# Side-chain swaps in a minibinder for a MoaF-related protein

The target is a MoaF-related domain-containing protein from Gammaproteobacteria, possibly a single domain of it. Its site consists of strands and loops, with aromatic, acidic and methionine side chains and accessible backbone.

Target sequence: MKYLGKMVEYSYEVGEAYSIKFSQNHCTWLCTQGNMKGATGDELYSATEVASNVLFVSWLEGNGEVVSLVLNFDEMRIYCSYVEPAQGRHQWEGTISYWGPIK

Starting binder, a helical chain of 90 residues: MNLSEEEKAEIDEELENMSLEELAELAKEILEEFGDSMSSRVRSFLKALLEAASSSSSSSPEEAEQFRSRLNSPSVRRYFYKEAARRRRQ

Here is the predicted structure of the unmutated complex.
Amino acid sequence: MKYLGKMVEYSYEVGEAYSIKFSQNHCTWLCTQGNMKGATGDELYSATEVASNVLFVSWLEGNGEVVSLVLNFDEMRIYCSYVEPAQGRHQWEGTISYWGPIK
Amino acid sequence: MNLSEEEKAEIDEELENMSLEELAELAKEILEEFGDSMSSRVRSFLKALLEAASSSSSSSPEEAEQFRSRLNSPSVRRYFYKEAARRRRQ
């Protein structure tokens, strides 16, 4: 799977935008637009190509938050489930604007 | 203890009157008091906000308003209410 050393940029329909840089064991995410701009994390992640050009990515954040992403590079769409143990589950979707080498 | 809507309105007014230094100090205390219990996203957001505030060379009303405008999400704002309640008991 050709995701190592690459990054994705995307925006959710609710207005926030992010980037993720994939390394061998960790990914680094950054909120680049929206109310949480500047928020960032470095996470131990798993990624699986679940169909041609469709990547399923997941990780656990430091206070038990769970992120699950579906990245559809054929359609350039992202789908996200984000669970906060105390706050509940959120489901968002959006558009991928960049997939390629880390800039 | 939970804050009444009147108490939240009082805290909102207090925030409107704070300088950048006061807002930054409040955010620092929130991280110290609640950082281990807040989501990683909220924690990293507050740290980034403090970093941006500390690089400012002046405490203008515009910079304070920019700081306050970043606190509107409920995920963040609740901690300002929690800290205000904690301070009122000291």

All structures here are models, so every effect on binding is a prediction, not a measurement. Each design is built on and compared with the parent, the best design so far. Swaps always refer to the binder.

## Design 1

What does S37A + R41F + R70K + R78G do? Binder Arg41, in helix 3, hydrogen-bonds to target Tyr18, lies against Trp29 and Tyr82, and forms a salt bridge with Glu61. Binder Ser37 grazes target Asn63, while Arg70 and Arg78 hydrogen-bond to the target's Lys37 backbone and Gln87, respectively.

Result: Predicted affinity falls, and the parent stays. The model cannot place this binder reliably. Lost arginine contacts may be responsible, but no swap is isolated.

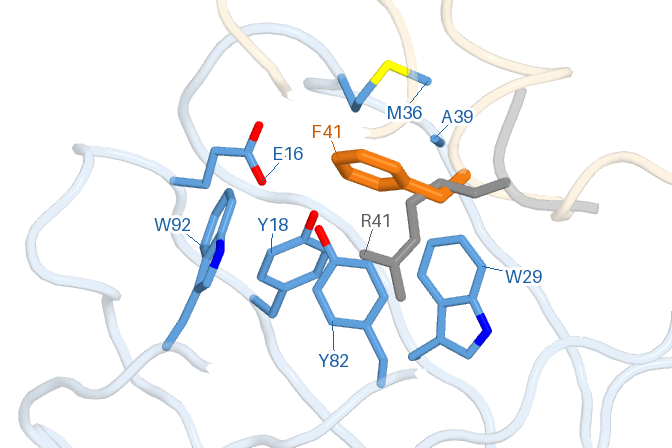
R41F near target Tyr18, Trp29 and Tyr82, with the old side chain gray, the new one orange and target residues blue. Dashes in these pictures mark polar contacts in a single prediction; only those that persist from model to model count as bonds in the text.

## Design 2

How does S55E + S69E fare? Neither serine, in helices 3 and 4, keeps steady contact with the target.

Result: This is a better predicted binder and becomes the parent. Neither glutamate makes steady contact either. Glutamate generally suits helices better than serine, which might help, but the contacts offer no explanation.

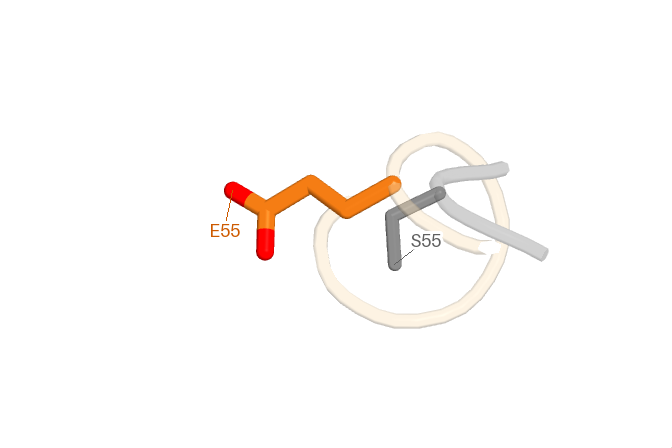
S55E, with no target residue close enough to draw.

## Design 3

What follows from I30V? Binder Ile30, in helix 2, has no lasting target contact.

Result: Predicted affinity rises, and the swap is kept. Val30 also stays off the target, but binder Ser40 gains a hydrogen bond to the target's Asn63 backbone, and binder Val42 settles against target Met36. The smaller side chain may subtly adjust how the helices sit.

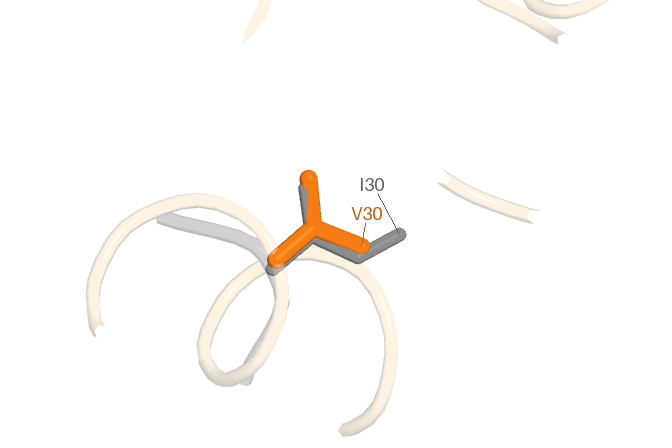
I30V, with no target residue nearby to show.

## Design 4

What is the effect of V76N? Binder Val76, in helix 5, only brushes target Met36.

Result: Predicted affinity falls sharply, so Val76 stays. Asn76 makes no steady target contact, and binder Val42 loses its packing against target Met36. A polar amide may suit this greasy spot poorly or unsettle the helix.

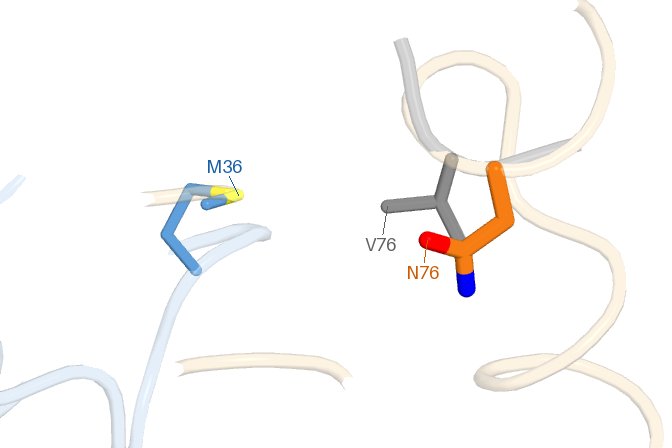
V76N beside target Met36.

## Design 5

Does S44T make a difference? Binder Ser44, in helix 3, hydrogen-bonds to the backbone of target Thr40.

Result: Predicted affinity is about the same, and the parent stands. Threonine keeps the bond and adds packing against that target residue, while binder Ser39 gains contact with target Glu65. The hydroxyl common to both side chains probably does the useful work.

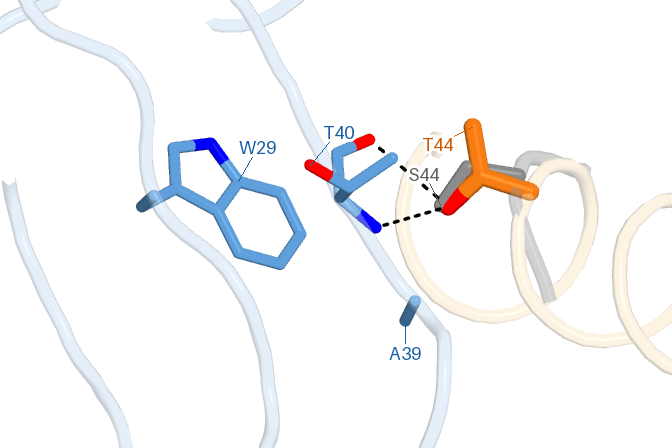
S44T near target Trp29, Ala39 and Thr40.

## Design 6

What happens with R41G + F45Y + R70E + S73V? Binder Arg41 holds its aromatic and acidic partners, and Phe45 rests on target Met36 and Ala39. Binder Arg70 bonds to the target's Lys37 backbone, and Ser73, in a loop, touches target Asn35.

Result: The design is a far poorer predicted binder and is dropped. No dependable binding arrangement emerges. Glycine removes the side chain at 41 and glutamate reverses the charge at 70, both plausible costs that cannot be separated from the other swaps.

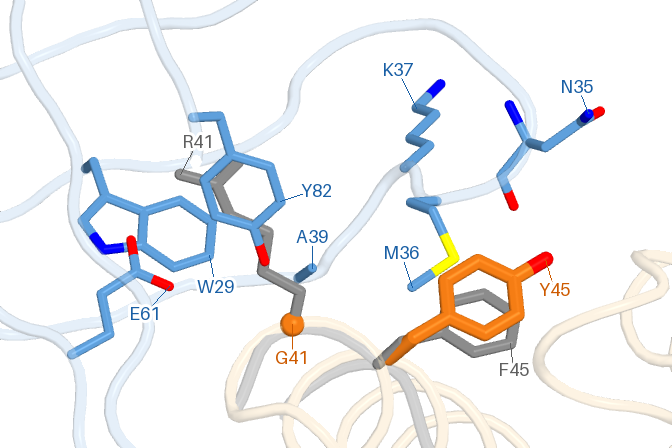
R41G + F45Y laid onto the parent's pose, near target Trp29, Met36, Ala39, Glu61 and Tyr82.

## Design 7

How does A52E compare? Binder Ala52, in helix 3, makes no steady contact with the target.

Result: Predicted affinity rises, giving a new parent. Glu52 finds no steady partner, and binder Val42 even loses its packing against target Met36. The contacts do not explain the gain, though they suggest that this packing is dispensable.

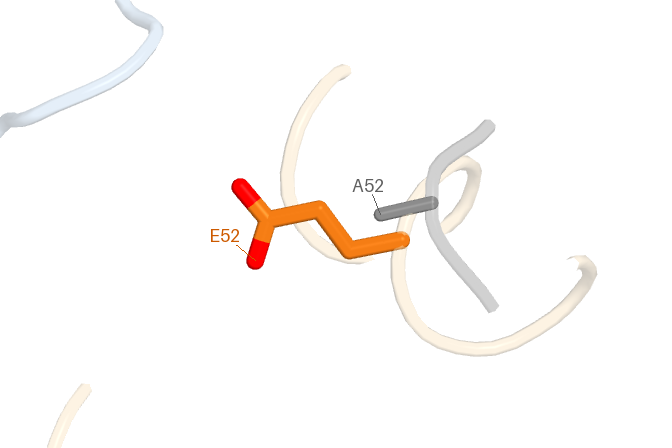
A52E, with no target residue within drawing range.

## Design 8

What comes of S39K + V42A + R43E + F45A? Binder Ser39, in a loop, lies against target Glu65. In helix 3, Val42 and Arg43 skim target Met36 and Asn63, respectively, and Phe45 rests on Met36.

Result: This is a poorer predicted binder, so the parent remains. Yet binder Lys39 forms a salt bridge with target Glu84, Glu43 hydrogen-bonds to target Asn63, and both alanines touch target Met36. The backbone bond to Asn63 shifts from binder Asp36 to Gly35. New polar contacts may not repay the cost of shedding water, but the responsible swap is unknown.

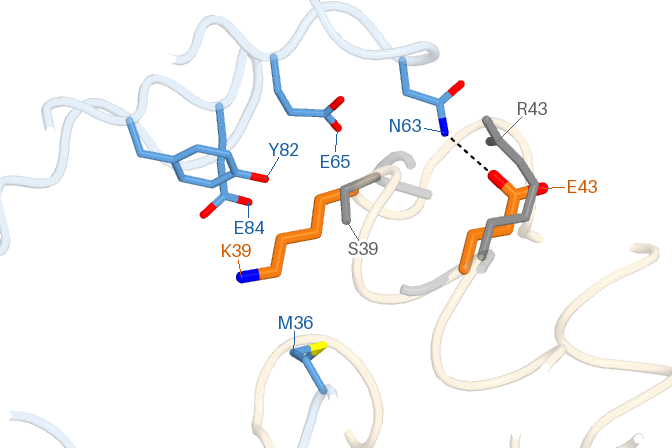
S39K + R43E near target Asn63, Glu65, Tyr82 and Glu84.

## Design 9

What does S75Q change? Binder Ser75, in helix 5, has no steady partner on the target.

Result: Predicted affinity hardly moves, and the swap is not kept. Gln75 just reaches target Met36, probably too lightly to matter.

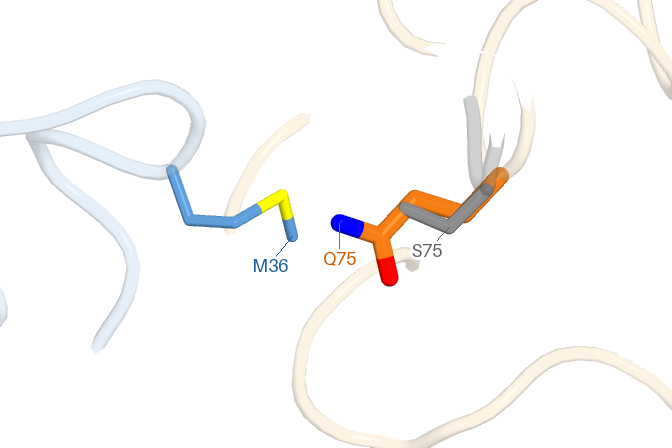
S75Q beside target Met36.

## Design 10

How does F45H fare? The ring of binder Phe45 lies against target Met36.

Result: Predicted affinity falls steeply, and Phe45 stays. Histidine touches target Met36 and Ala39 and hydrogen-bonds to the target backbone at Asn35 and Lys37. Meanwhile, binder Ser40 trades its bonds with target Gly62 and the Glu65 backbone for one with Glu61. A polar ring may be costly to bury here, or may shift the helix unfavorably.

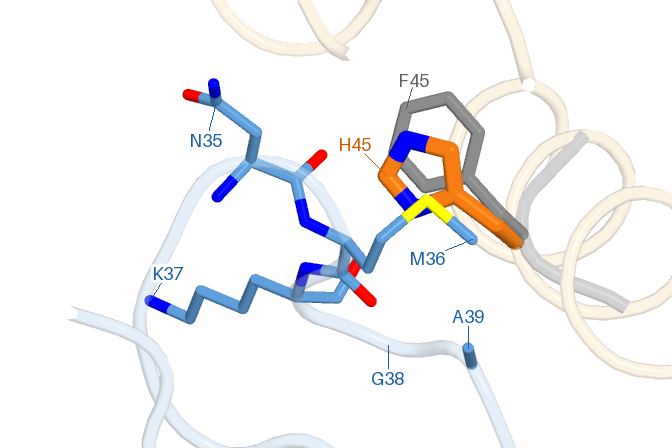
F45H beside the target stretch from Asn35 to Ala39.

## Design 11

What is the effect of R41E? Binder Arg41 pairs with target Glu61 and contacts Tyr18, Trp29 and Tyr82.

Result: The swap gives a much poorer predicted binder and is discarded. Glu41 still bonds to target Tyr18 and touches Trp29, but it loses the salt bridge and sits near target Glu16. Repulsion in this acidic neighborhood is the likely reason.

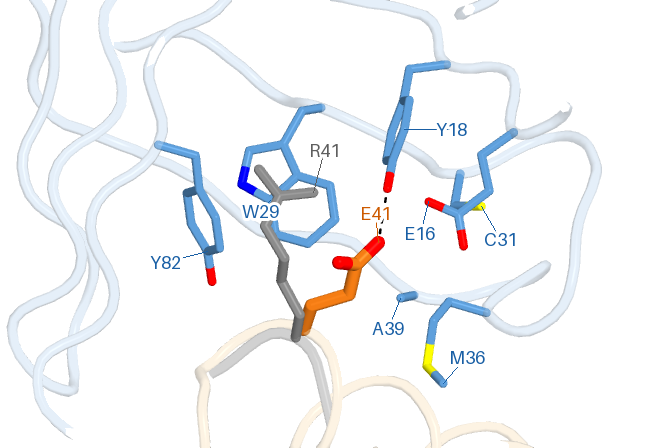
R41E among target Glu16, Tyr18, Trp29, Met36 and Tyr82.

## Design 12

What happens with R41K? Binder Arg41 again starts with its salt bridge to target Glu61 and its three aromatic neighbors.

Result: Predicted affinity holds roughly level, and the parent keeps arginine. Lys41 forms a salt bridge with target Glu16 instead, bonds to Tyr18 and lies against Trp29 and Met36. Together with R41E, this suggests that a positive charge on a long side chain matters more than which glutamate it meets.

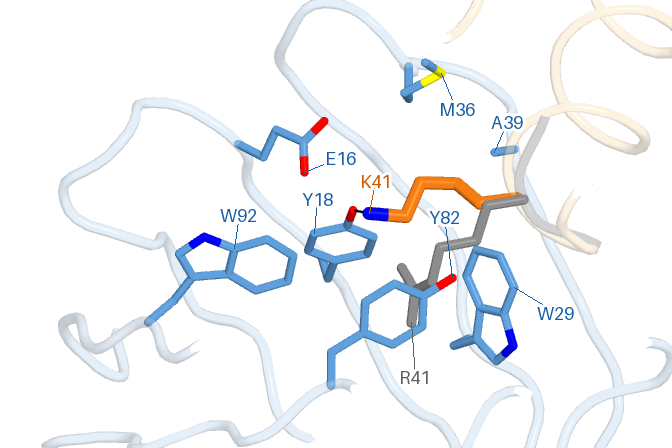
R41K among target Glu16, Tyr18, Trp29, Met36 and Tyr82.

## Design 13

What follows from R70T? Binder Arg70, in helix 4, hydrogen-bonds to the backbone of target Lys37.

Result: Predicted affinity falls a long way, so Arg70 stays. The model finds no trustworthy placement for the binder. Threonine is probably too short to reach the target backbone. The earlier losses with lysine and glutamate here also fit a need for arginine, although those designs carry other swaps.

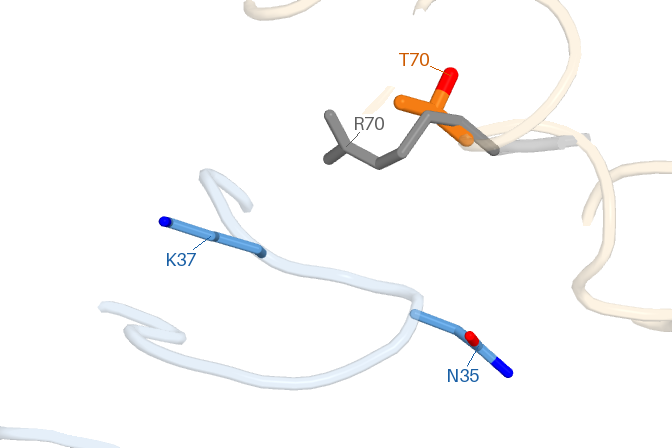
R70T near target Asn35 and Lys37.

## Design 14

What does S39T + V42I + F45W + R78M do? Binder Ser39 touches target Glu65, and Phe45 rests on target Met36. Binder Val42 and Arg78 make only glancing contact with target Met36 and Gln87, respectively.

Result: This is a far poorer predicted binder and is set aside. Its position on the target is uncertain. Tryptophan and isoleucine might crowd target Met36, but any of the four swaps could contribute.

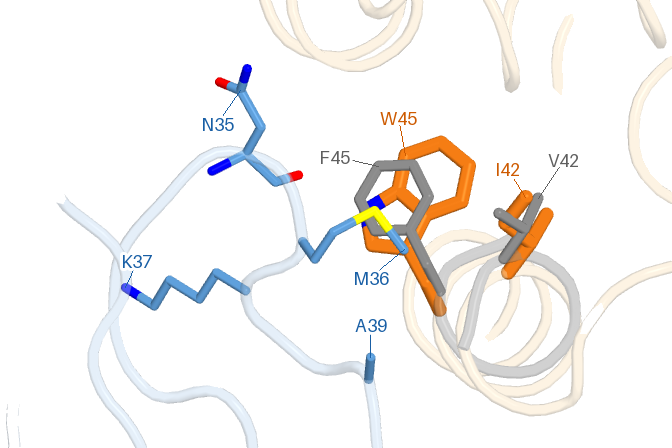
F45W + V42I near target Asn35, Met36, Lys37 and Ala39.

## Design 15

How does S40Q + F45A + A48Y + S75Q compare? Binder Ser40 hydrogen-bonds to target Glu65 and the Gly62 backbone. Binder Phe45 and Ala48 rest on target Met36 and Gly38, respectively, while Ser75 has no steady partner.

Result: Predicted affinity rises, and all four swaps enter the parent. Binder Gln40 bonds to the target's Thr40 backbone, Ala45 fits against target Met36 and Ala39, and Tyr48 covers target Lys37 and Gly38. Binder Gln75 bonds to target Tyr82 and touches Glu84. Binder Arg41 adds a bond to target Tyr82, while binder Asp36 and Met38 lose their backbone bonds to target Asn63.

Less bulk at 45 and more at 48 may let helix 3 seat differently. No swap earns the credit alone: S75Q by itself is neutral, and F45A also appears in the poorer design 8.

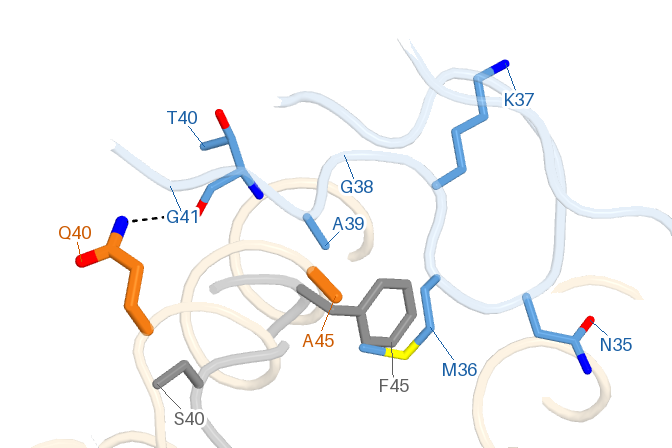
F45A + S40Q along the target stretch from Asn35 to Gly41.

## Design 16

What comes of Y79Q? Binder Tyr79, in helix 5, has no lasting target contact.

Result: Predicted affinity is essentially unchanged, and the parent stays. Gln79 has no steady partner either. The bonds from binder Gln40 to target Thr40 and from binder Arg41 to target Tyr82 disappear, suggesting that neither is decisive.

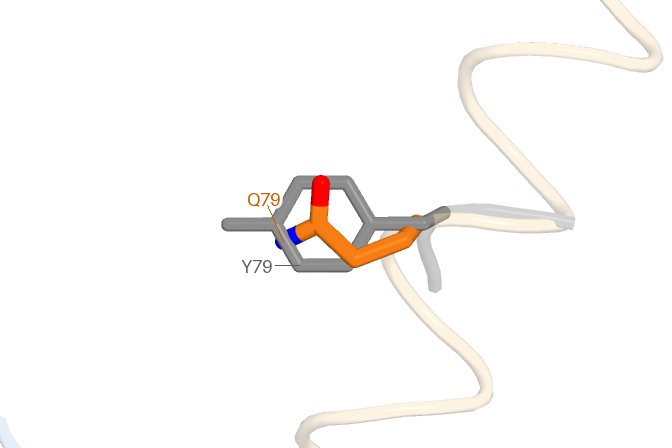
Y79Q, with no target residue close enough to appear.

## The final design

Design 15 is the best overall, carrying I30V + S40Q + F45A + A48Y + A52E + S55E + S69E + S75Q. It is a far better predicted binder than the start, with a confidently modeled interface.

Final sequence: MNLSEEEKAEIDEELENMSLEELAELAKEVLEEFGDSMSQRVRSALKYLLEEASESSSSSPEEAEQFRERLNSPQVRRYFYKEAARRRRQ

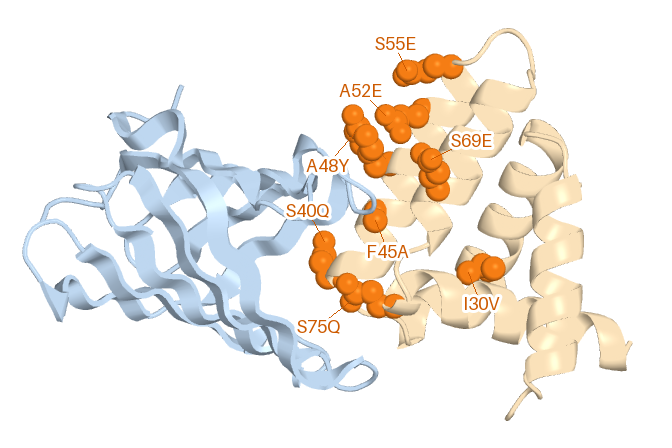
The final complex, with the target pale blue, the binder pale orange and side chains that differ from the start as orange spheres.

## What this target wants from a binder

The predictions most clearly favor two basic side chains on the binder. Position 41 takes arginine or lysine, bringing positive charge among the target's aromatics and glutamates. Position 70 favors arginine, which in the final model bonds to the target backbone at Asn35 and Lys37.

Around target Met36, they favor nonpolar binder residues: valine at 76, and phenylalanine or, with suitable accompanying swaps, alanine at 45. Serine or threonine at binder position 44 serves the target's Thr40 backbone. Binder Gln40, Tyr48 and Gln75 extend the interface, but are supported only as a group with Ala45. Valine at binder position 30 and glutamates at 52 and at the pair 55 and 69 are also favored, though none makes steady target contact when introduced.

The predictions argue against binder glutamate at 41, threonine at 70, histidine at 45 and asparagine at 76. They also warn against judging a swap by its new hydrogen bonds or salt bridges, since poorer predicted binders gain those too.